Fitting a nanobody to the strands and loops of a YtkA-like domain

A protein surface made of strands and loops poses a mixed chemical problem. Greasy side chains lie among polar ones and backbone groups, so a binder must cover the former without leaving the latter short of hydrogen-bond partners. The target here, a YtkA-like domain-containing protein from Rhodobacterales, presents such a surface, and the binder is a nanobody. All structures and binding effects described here are computed, and none has been measured.

The target sequence is: MKTLATLLSMLCANLWATTALACQSEAEAKPLISTSPGEVSGVAILEPIPLSQPFGLQLLFCGKDATTIKEIKVGAVMPAHQHGMNYTPVVDALGDGRFAVSGMVFHMPGLWAVQIAATGRAMPMYFTLEVHAR

The starting nanobody is: EVQLVESGGGLVQAGGSLRLSCAASGSISDYNVMRWYRQAPGKQRELVASIFGRRLTAYVDSVKGRFTISRDNAENTLYLQMNSLKPEDTAVYYCWDYDYRRGGKEYWGQGTQVTVSS

Predicted complex (target, then binder):
Amino acid sequence: MKTLATLLSMLCANLWATTALACQSEAEAKPLISTSPGEVSGVAILEPIPLSQPFGLQLLFCGKDATTIKEIKVGAVMPAHQHGMNYTPVVDALGDGRFAVSGMVFHMPGLWAVQIAATGRAMPMYFTLEVHAR
Amino acid sequence: EVQLVESGGGLVQAGGSLRLSCAASGSISDYNVMRWYRQAPGKQRELVASIFGRRLTAYVDSVKGRFTISRDNAENTLYLQMNSLKPEDTAVYYCWDYDYRRGGKEYWGQGTQVTVSS
């Protein structure tokens, strides 16, 4: 009598691959620049940026602690003008390290630095993304 | 090279308030992440509050609602407003500065003592 082999050892390998593939599969995504120490990385998928009109973006975080992120705060500044966005965007969690950001408004053309705080169980991880408003 | 100097510490009764200042010798901007840390006797240094940009603030749970971190880039100064102080807040408080564009160097102040009596 031949006993059937157990498939128990295959389950653990799939968990690690899923997180890595999410960040790598996002075409048209712009990488976030980490501005604090950490093992989390991220990308942004931007809507078109109309001047003085609301726009949005999606954020996707990846890495060892990405699934612990519970809170996202987003702001923006113009480095050349020491001017900031006067609006507080709304952030909605979409699950699996994804967040939808809405209500971004850039009133001036030029270079903007989008600034992001991602908070899990530890102090926040910070990121930036430079974009142009035309 | 950046030098950081804390001030505003002292002795205060429980329930009282203090405002700490950290003066930076170099320019600070919205690119800097700045933090307050504290170290109580016999304990490890712990993060208290962090700020990035103009409004991206965070706090350890034990100080949320009581402490407020802020910065004035024109004055090159970081602040910590400490309200409703408890004896457990007794520590040396340290300023911390980081600009990812300067090769990731961390700068620390020498600390200011805060003592909260019962």

Residues are numbered sequentially along each chain, without an antibody numbering scheme. Of the nanobody's three binding loops, CDR2 lies against the target's strands around Lys73, Gln115 and Tyr126. CDR1 reaches target Val77, Pro79, Gln115 and Tyr126, while CDR3 meets a target loop containing Ile33, Thr35 and Ser36. Every mutation is in the nanobody, and each candidate is built from and compared with the incumbent, the best design so far.

The first candidate combines R35K in CDR1 with L56F in CDR2. Arg35 only grazes target Ser36 and Pro124, whereas Leu56 nestles among target Lys73, Val74, Gln115, Ile116 and Ala117, its backbone hydrogen-bonded to Tyr126. Predicted binding is much weaker, and no reliable bound arrangement emerges. A rigid phenyl ring may be too large for the leucine's place, although the lysine could share the blame.

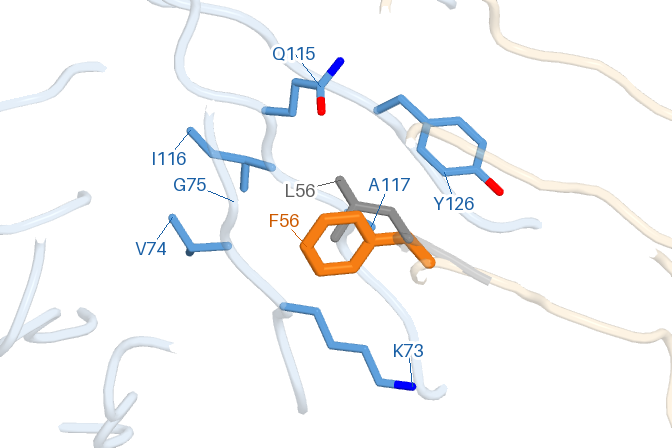
L56F beside target Lys73, Gln115, Ile116 and Tyr126, with the old side chain gray, the new one orange and target residues blue. These views use one predicted model apiece and draw its polar contacts as dashes; the description keeps to bonds found in a majority of the models.

The next candidate pairs V33H with G53Q. In CDR1, Val33 rests on target Tyr126, and in CDR2, Gly53 brushes target Gln115. Together the mutations are expected to reduce affinity greatly. The model cannot place this nanobody with confidence. Both substitutions add bulk and polarity close to the target, so crowding at either position is plausible.

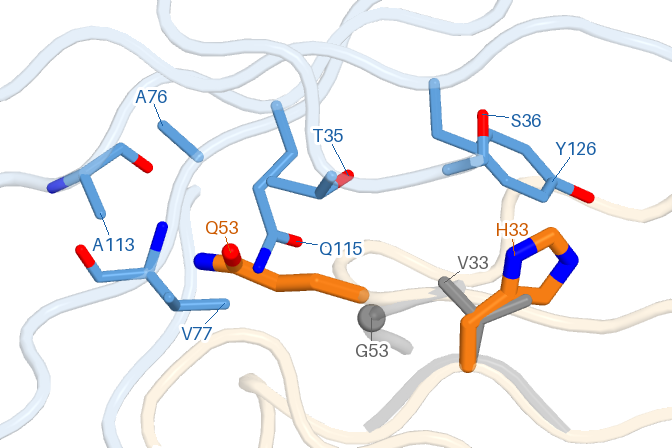
V33H and G53Q, laid onto the earlier design's pose, near target Thr35, Val77, Gln115 and Tyr126.

F52M alters a CDR2 phenylalanine that lies against Thr35, Gln115 and Tyr126 of the target. Predicted binding is much stronger, and this candidate becomes the incumbent. Met52 touches the same residues, and the nanobody's Val33 now reaches target Thr35 as well. The contacts alone hardly explain so large a gain, but a flexible thioether chain may settle between the target's loop and strands more easily than a flat ring.

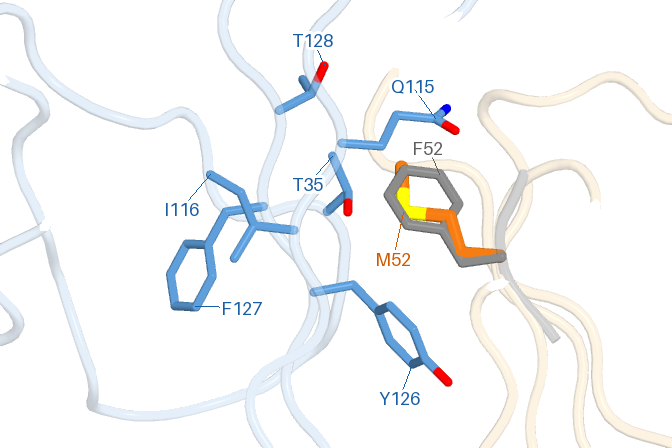
F52M among target Thr35, Gln115, Tyr126 and Thr128.

T57I replaces a CDR2 threonine whose backbone forms a hydrogen bond with target Lys73. The mutation is expected to reduce affinity sharply, and it leaves no dependable model of the complex. Isoleucine has the same backbone groups, so the cause is presumably in the side chain. Exchanging a small hydroxyl-bearing group for a larger hydrocarbon may disturb the local geometry or remove a polar partner for the lysine.

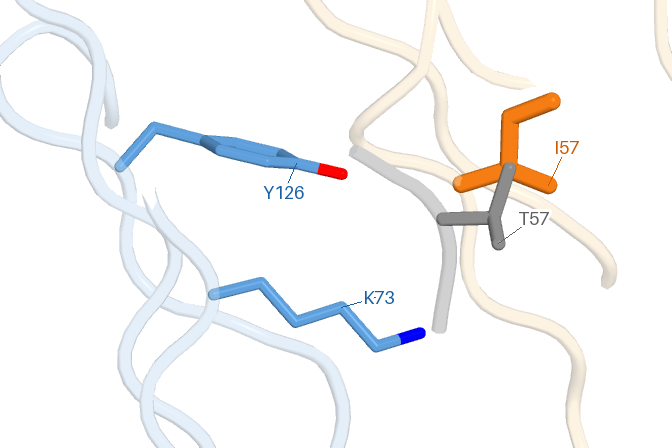
T57I near target Lys73 and Tyr126.

In CDR3, Y98M removes a tyrosine that spans the target's Thr35, Ser36 and Pro37. Much weaker binding is predicted. Met98 only skims Thr35, and the nanobody also loses the contacts of Met52 with Thr35 and of Trp96 with Pro37. A new hydrogen bond from its Tyr100 to target Thr128 does not compensate. The broad ring probably covers this loop in a way that a narrow chain cannot.

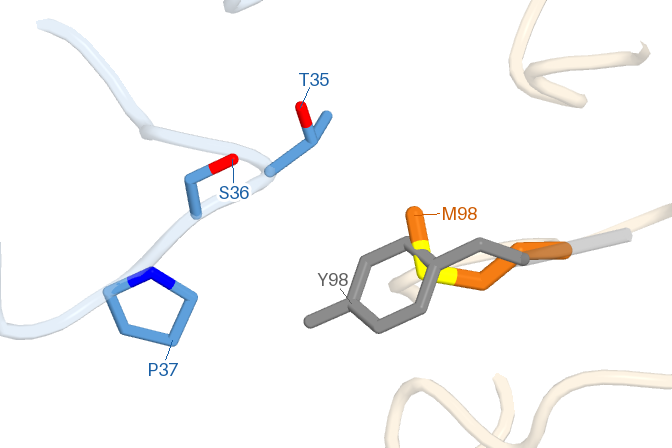
Y98M beside target Thr35, Ser36 and Pro37.

L56V shortens the CDR2 leucine, which in the incumbent touches target Lys73, Gln115 and Ile116 and makes a backbone hydrogen bond to Tyr126. The predicted loss of affinity is large. Yet Val56 retains all these interactions and adds packing against target Ala117 and Tyr126, so the contacts do not account for the result. Valine branches closer to the backbone and may fill the space less well. Touching more residues need not mean fitting them better.

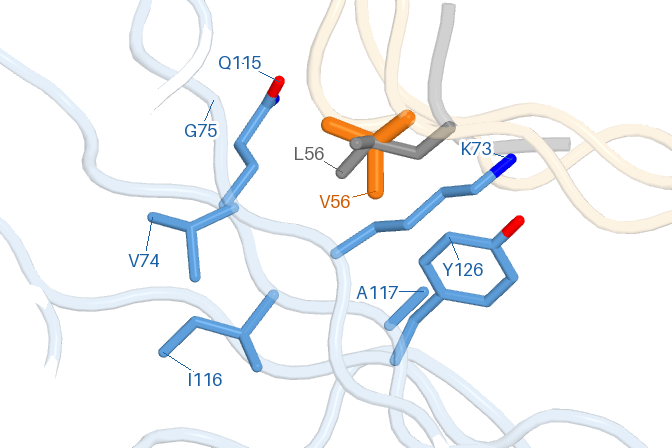
L56V among target Lys73, Gln115, Ile116, Ala117 and Tyr126.

I51L exchanges one isomer for another at a CDR2 position that scarcely meets target Tyr126. Predicted binding is essentially unchanged, and the incumbent stays. Leu51 is equally remote from the tyrosine, although the nanobody's Val33 slips off target Thr35. A conservative change seems to matter little where the side chain contributes so little to the interface.

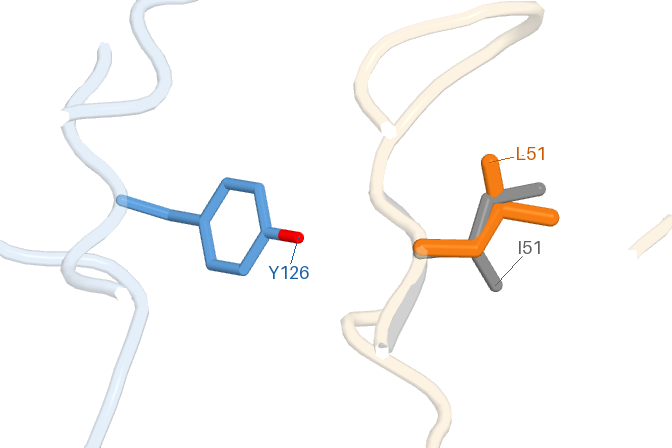
I51L near target Tyr126.

V33S places a hydroxyl in CDR1, where the valine lies against target Thr35 and Tyr126. This is expected to reduce affinity severely, and no convincing complex is obtained. Serine is smaller and more polar, so it probably gives up nonpolar packing on the tyrosine ring. The earlier histidine candidate is consistent with a preference for a compact hydrophobic residue here, though it carries a second mutation.

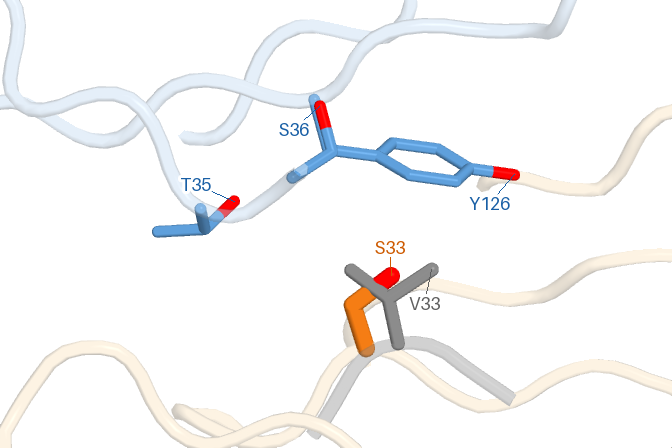
V33S beside target Thr35, Ser36 and Tyr126.

Y98R substitutes a long, positively charged chain for the CDR3 ring that covers target Thr35, Ser36 and Pro37. Predicted binding is far weaker. Arg98 finds no lasting contact, and the nanobody's Met52 and Trp96 again part from target Thr35 and Pro37, respectively. This stretch of loop offers no negative charge, and arginine apparently cannot reproduce the ring's packing.

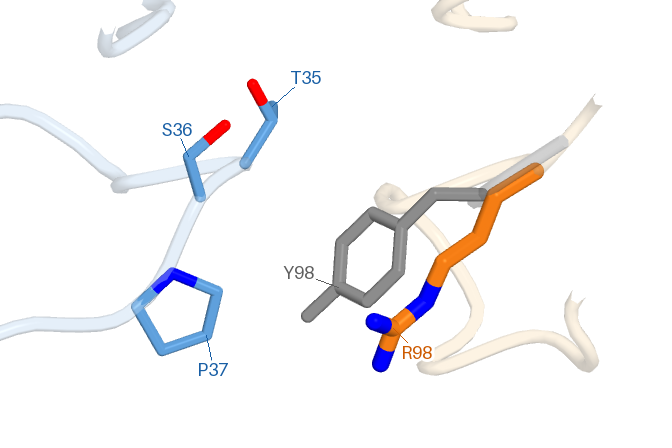
Y98R beside target Thr35, Ser36 and Pro37.

R54Y changes a CDR2 arginine that, in the incumbent, donates a hydrogen bond to the backbone of target Gln82. The mutation is expected to enhance affinity, and it is carried forward with F52M. Tyr54 lies on target Val77, while the nanobody's Val33 loses its contact with Thr35. Covering an exposed valine with an aromatic ring may be worth more than a hydrogen bond from a mobile, well-hydrated arginine.

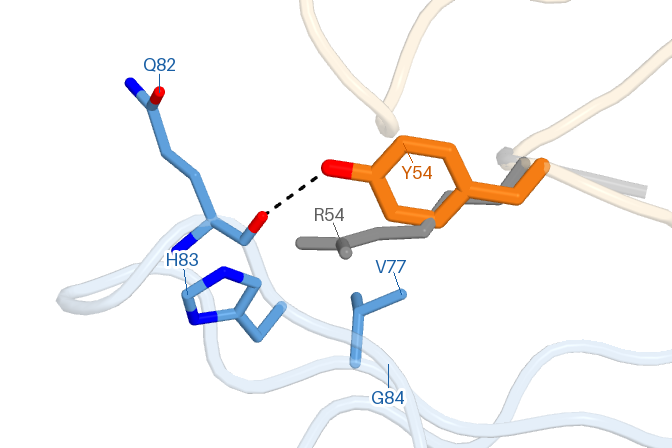
R54Y near target Val77, Gln82, His83 and Gly84.

Another candidate carries Y98L and Y100F, both in CDR3. Tyr98 lies along target Thr35, Ser36 and Pro37, and Tyr100 against target Ile33 and Thr35. Binding is predicted to be much weaker. Phe100 keeps its predecessor's partners and adds Ser34 and Thr128, but Leu98 holds only Thr35, which the nanobody's Met52 no longer reaches. The other substitutions at position 98 make the leucine the likelier cause, although Y100F is not tested alone.

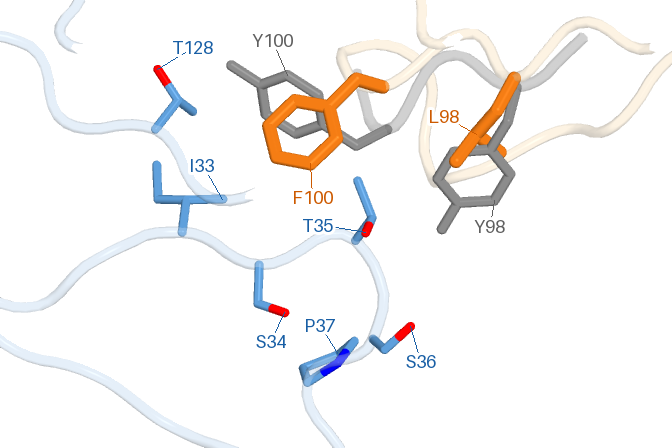
Y98L and Y100F along target Ile33 to Pro37, with Thr128 also drawn.

Y98G removes altogether the side chain that meets target Thr35, Ser36 and Pro37. Predicted binding is weaker, and the tyrosine stays. Gly98 has no persistent contact. Elsewhere in the nanobody, Val33 regains target Thr35, Met52 shifts from Thr35 to Thr128, and Arg35 leaves Met123. Loss of the ring again seems costly, but the contacts do not show why the penalty is milder than with methionine or arginine.

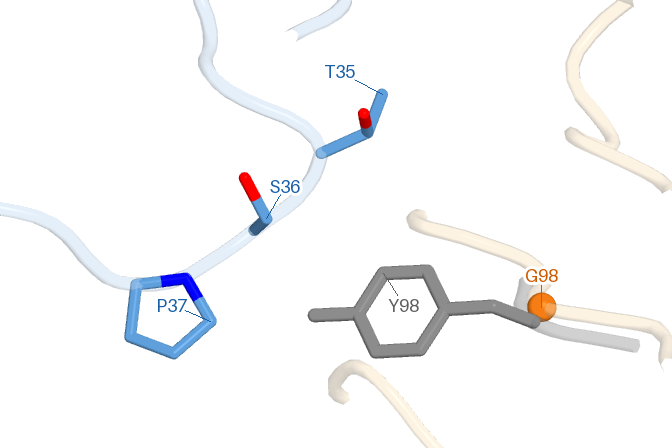
Y98G beside target Thr35, Ser36 and Pro37.

W96A trims a large CDR3 tryptophan that leans on target Pro37. The mutation is expected to leave affinity about the same, and it is not adopted. Ala96 makes no regular contact, the nanobody's Arg35 leaves target Met123, and its Tyr98 leaves Ser36. Meanwhile its Tyr31 gains packing on target Glu130 and its Arg55 a hydrogen bond to Thr88. These gains may offset the losses, or the tryptophan may simply contribute little.

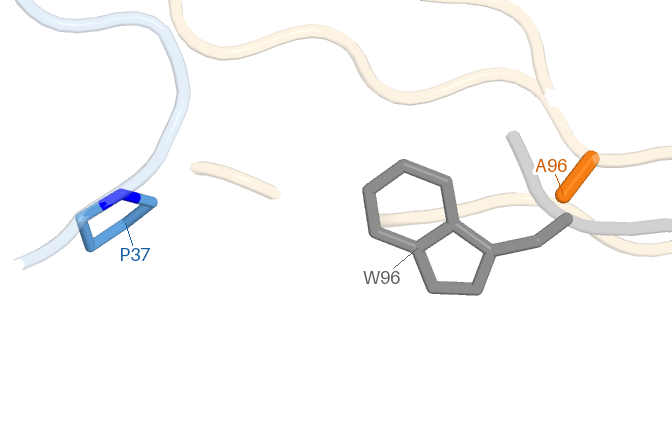
W96A near target Pro37.

D30T and Y31M change neighboring residues in CDR1. Asp30 touches target Val77 and hydrogen-bonds through its backbone to Gln115, while Tyr31 rests on target Pro79 and hydrogen-bonds to Glu130. Stronger binding is predicted, and both mutations join the incumbent. Thr30 keeps only the backbone bond. Met31 gives up Glu130 but packs against Pro79 and Ala113, and the nanobody's Val33 returns to target Thr35. Methionine may suit this nonpolar patch, and removing a charge beside Val77 may help, but the effects cannot be separated.

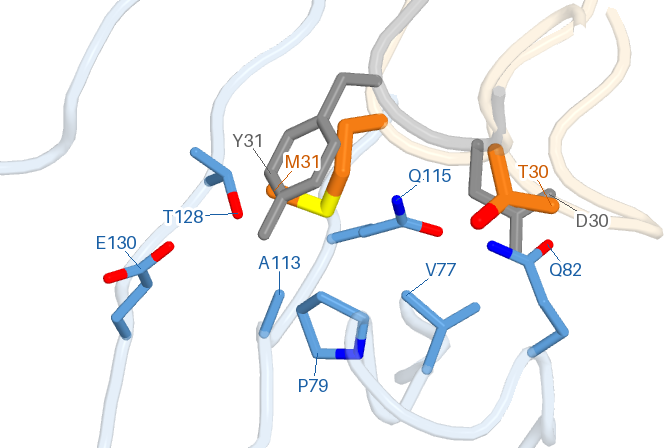
D30T and Y31M near target Val77, Pro79, Ala113, Gln115 and Glu130.

M52F puts phenylalanine back where the CDR2 methionine contacts target Thr35, Gln115 and Tyr126. It is expected to reduce affinity substantially. Phe52 has the same partners, while the nanobody's Met31 gains target Thr128 and its framework residue Leu47 loses Pro124. Methionine is thus favored in two different backgrounds, probably for its shape and flexibility, since the residues it touches do not distinguish it.

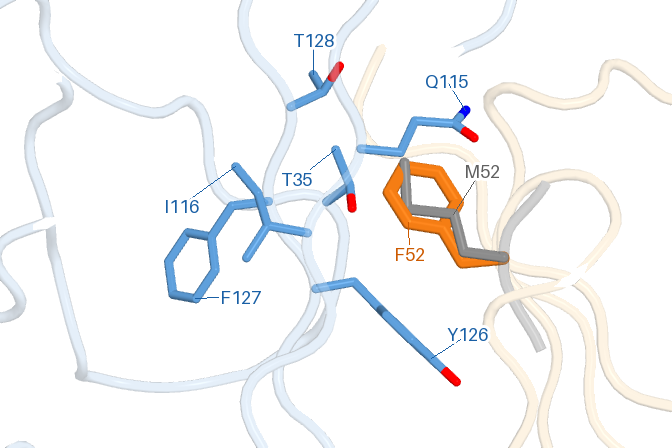
M52F among target Thr35, Gln115, Tyr126 and Thr128.

G53Y adds a ring to CDR2 at the glycine that lightly touches target Gln115. Predicted binding is far weaker. Tyr53 packs on target Val77 and hydrogen-bonds to Gln82, and the nanobody's Arg35 gains a bond to the backbone of target Pro124. However, Thr30 loses its bond to target Gln115, Met31 leaves Ala113, and Tyr54 loses a bond to the Gln82 backbone. The new ring seems to displace its neighbors, as the earlier glutamine may also have done.

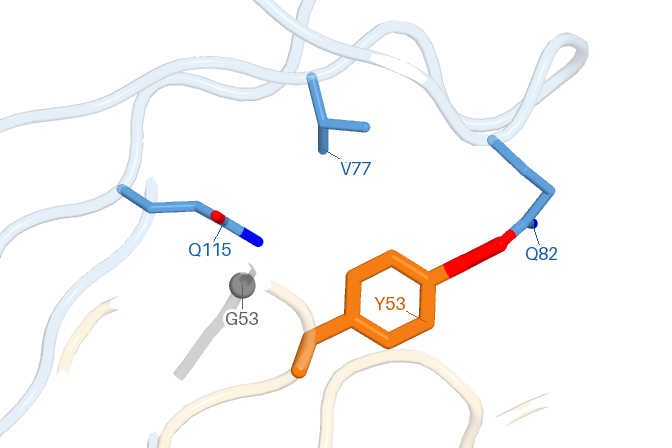
G53Y near target Val77, Gln82 and Gln115.

Y54R restores arginine in place of the CDR2 tyrosine, which now covers target Val77 and Gly84 and hydrogen-bonds to the backbone of Gln82. A large drop in affinity is predicted. Arg54 barely reaches Gln82, and the nanobody's Met52, Leu56 and Tyr100 lose target Thr35, Ala117 and Thr128, respectively. New contacts from its Met31 to Thr128 and its Arg35 to the Pro124 backbone do not make up the difference. The ring may help seat the whole interface.

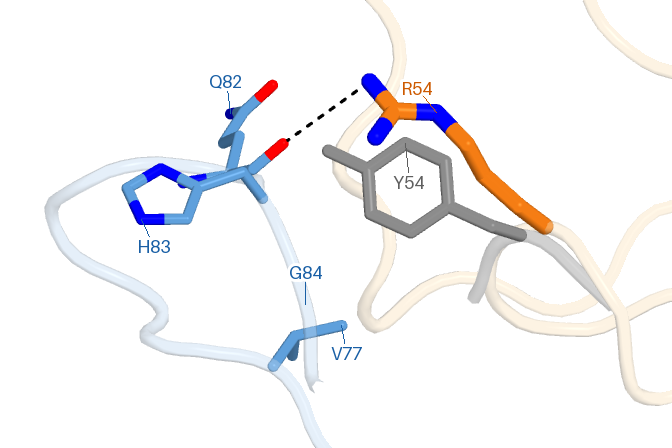
Y54R near target Val77, Gln82, His83 and Gly84.

L56D introduces a carboxylate at the CDR2 leucine set among target Lys73, Val74, Gln115, Ile116 and Ala117, with its backbone bonded to Tyr126. Predicted binding is much weaker, and no trustworthy pose is found. Although Lys73 offers an opposite charge, aspartate would probably sacrifice nonpolar packing and be costly to strip of water. Together with the valine and phenylalanine candidates, this suggests that both hydrophobicity and shape matter here.

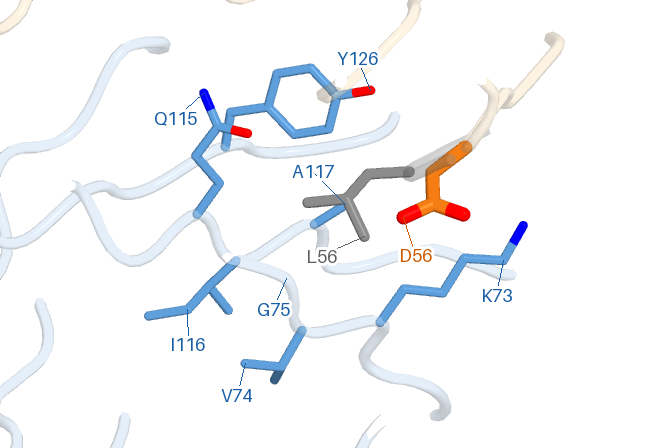
L56D among target Lys73, Val74, Gln115, Ile116 and Ala117.

The best design overall carries D30T, Y31M, F52M and R54Y. Its interface is modelled with confidence, and its predicted binding is much stronger than that of the starting nanobody.

Its sequence is: EVQLVESGGGLVQAGGSLRLSCAASGSISTMNVMRWYRQAPGKQRELVASIMGYRLTAYVDSVKGRFTISRDNAENTLYLQMNSLKPEDTAVYYCWDYDYRRGGKEYWGQGTQVTVSS

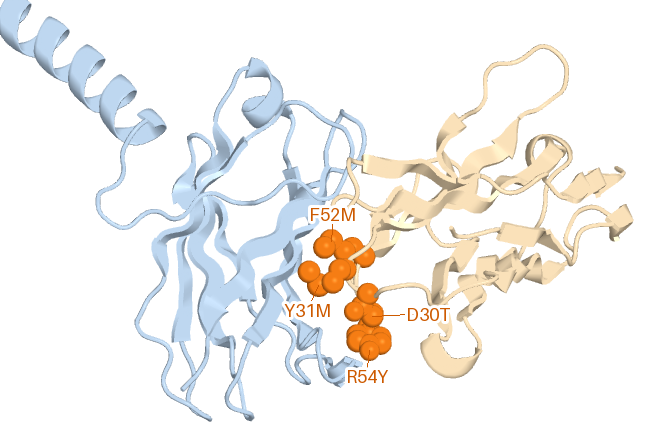
The whole final complex, with the target pale blue, the nanobody pale orange and the side chains that differ from the start as orange spheres.

For this target, the predictions favor a closely fitted, largely uncharged binding surface. In CDR2 that means flexible methionine at position 52 against target Thr35, Gln115 and Tyr126, tyrosine at 54 over Val77, and leucine at 56 between Lys73 and Ile116. Glycine at 53 appears to leave needed room, and threonine at 57 supplies hydrogen bonding to Lys73, while Ser50 bonds to target Tyr126. In CDR1 the predictions favor compact valine at 33 against Tyr126, and threonine and methionine together at 30 and 31 near Gln115, Pro79 and Ala113. In CDR3 they favor tyrosine at 98 across the target's Thr35 to Pro37, with Tyr100 alongside. Positions 51 and 96 tolerate the substitutions tried. The changes to avoid are a polar residue at 33, phenylalanine at 52, bulk at 53, arginine at 54, a charged or differently shaped residue at 56, isoleucine at 57, and loss of the ring at 98.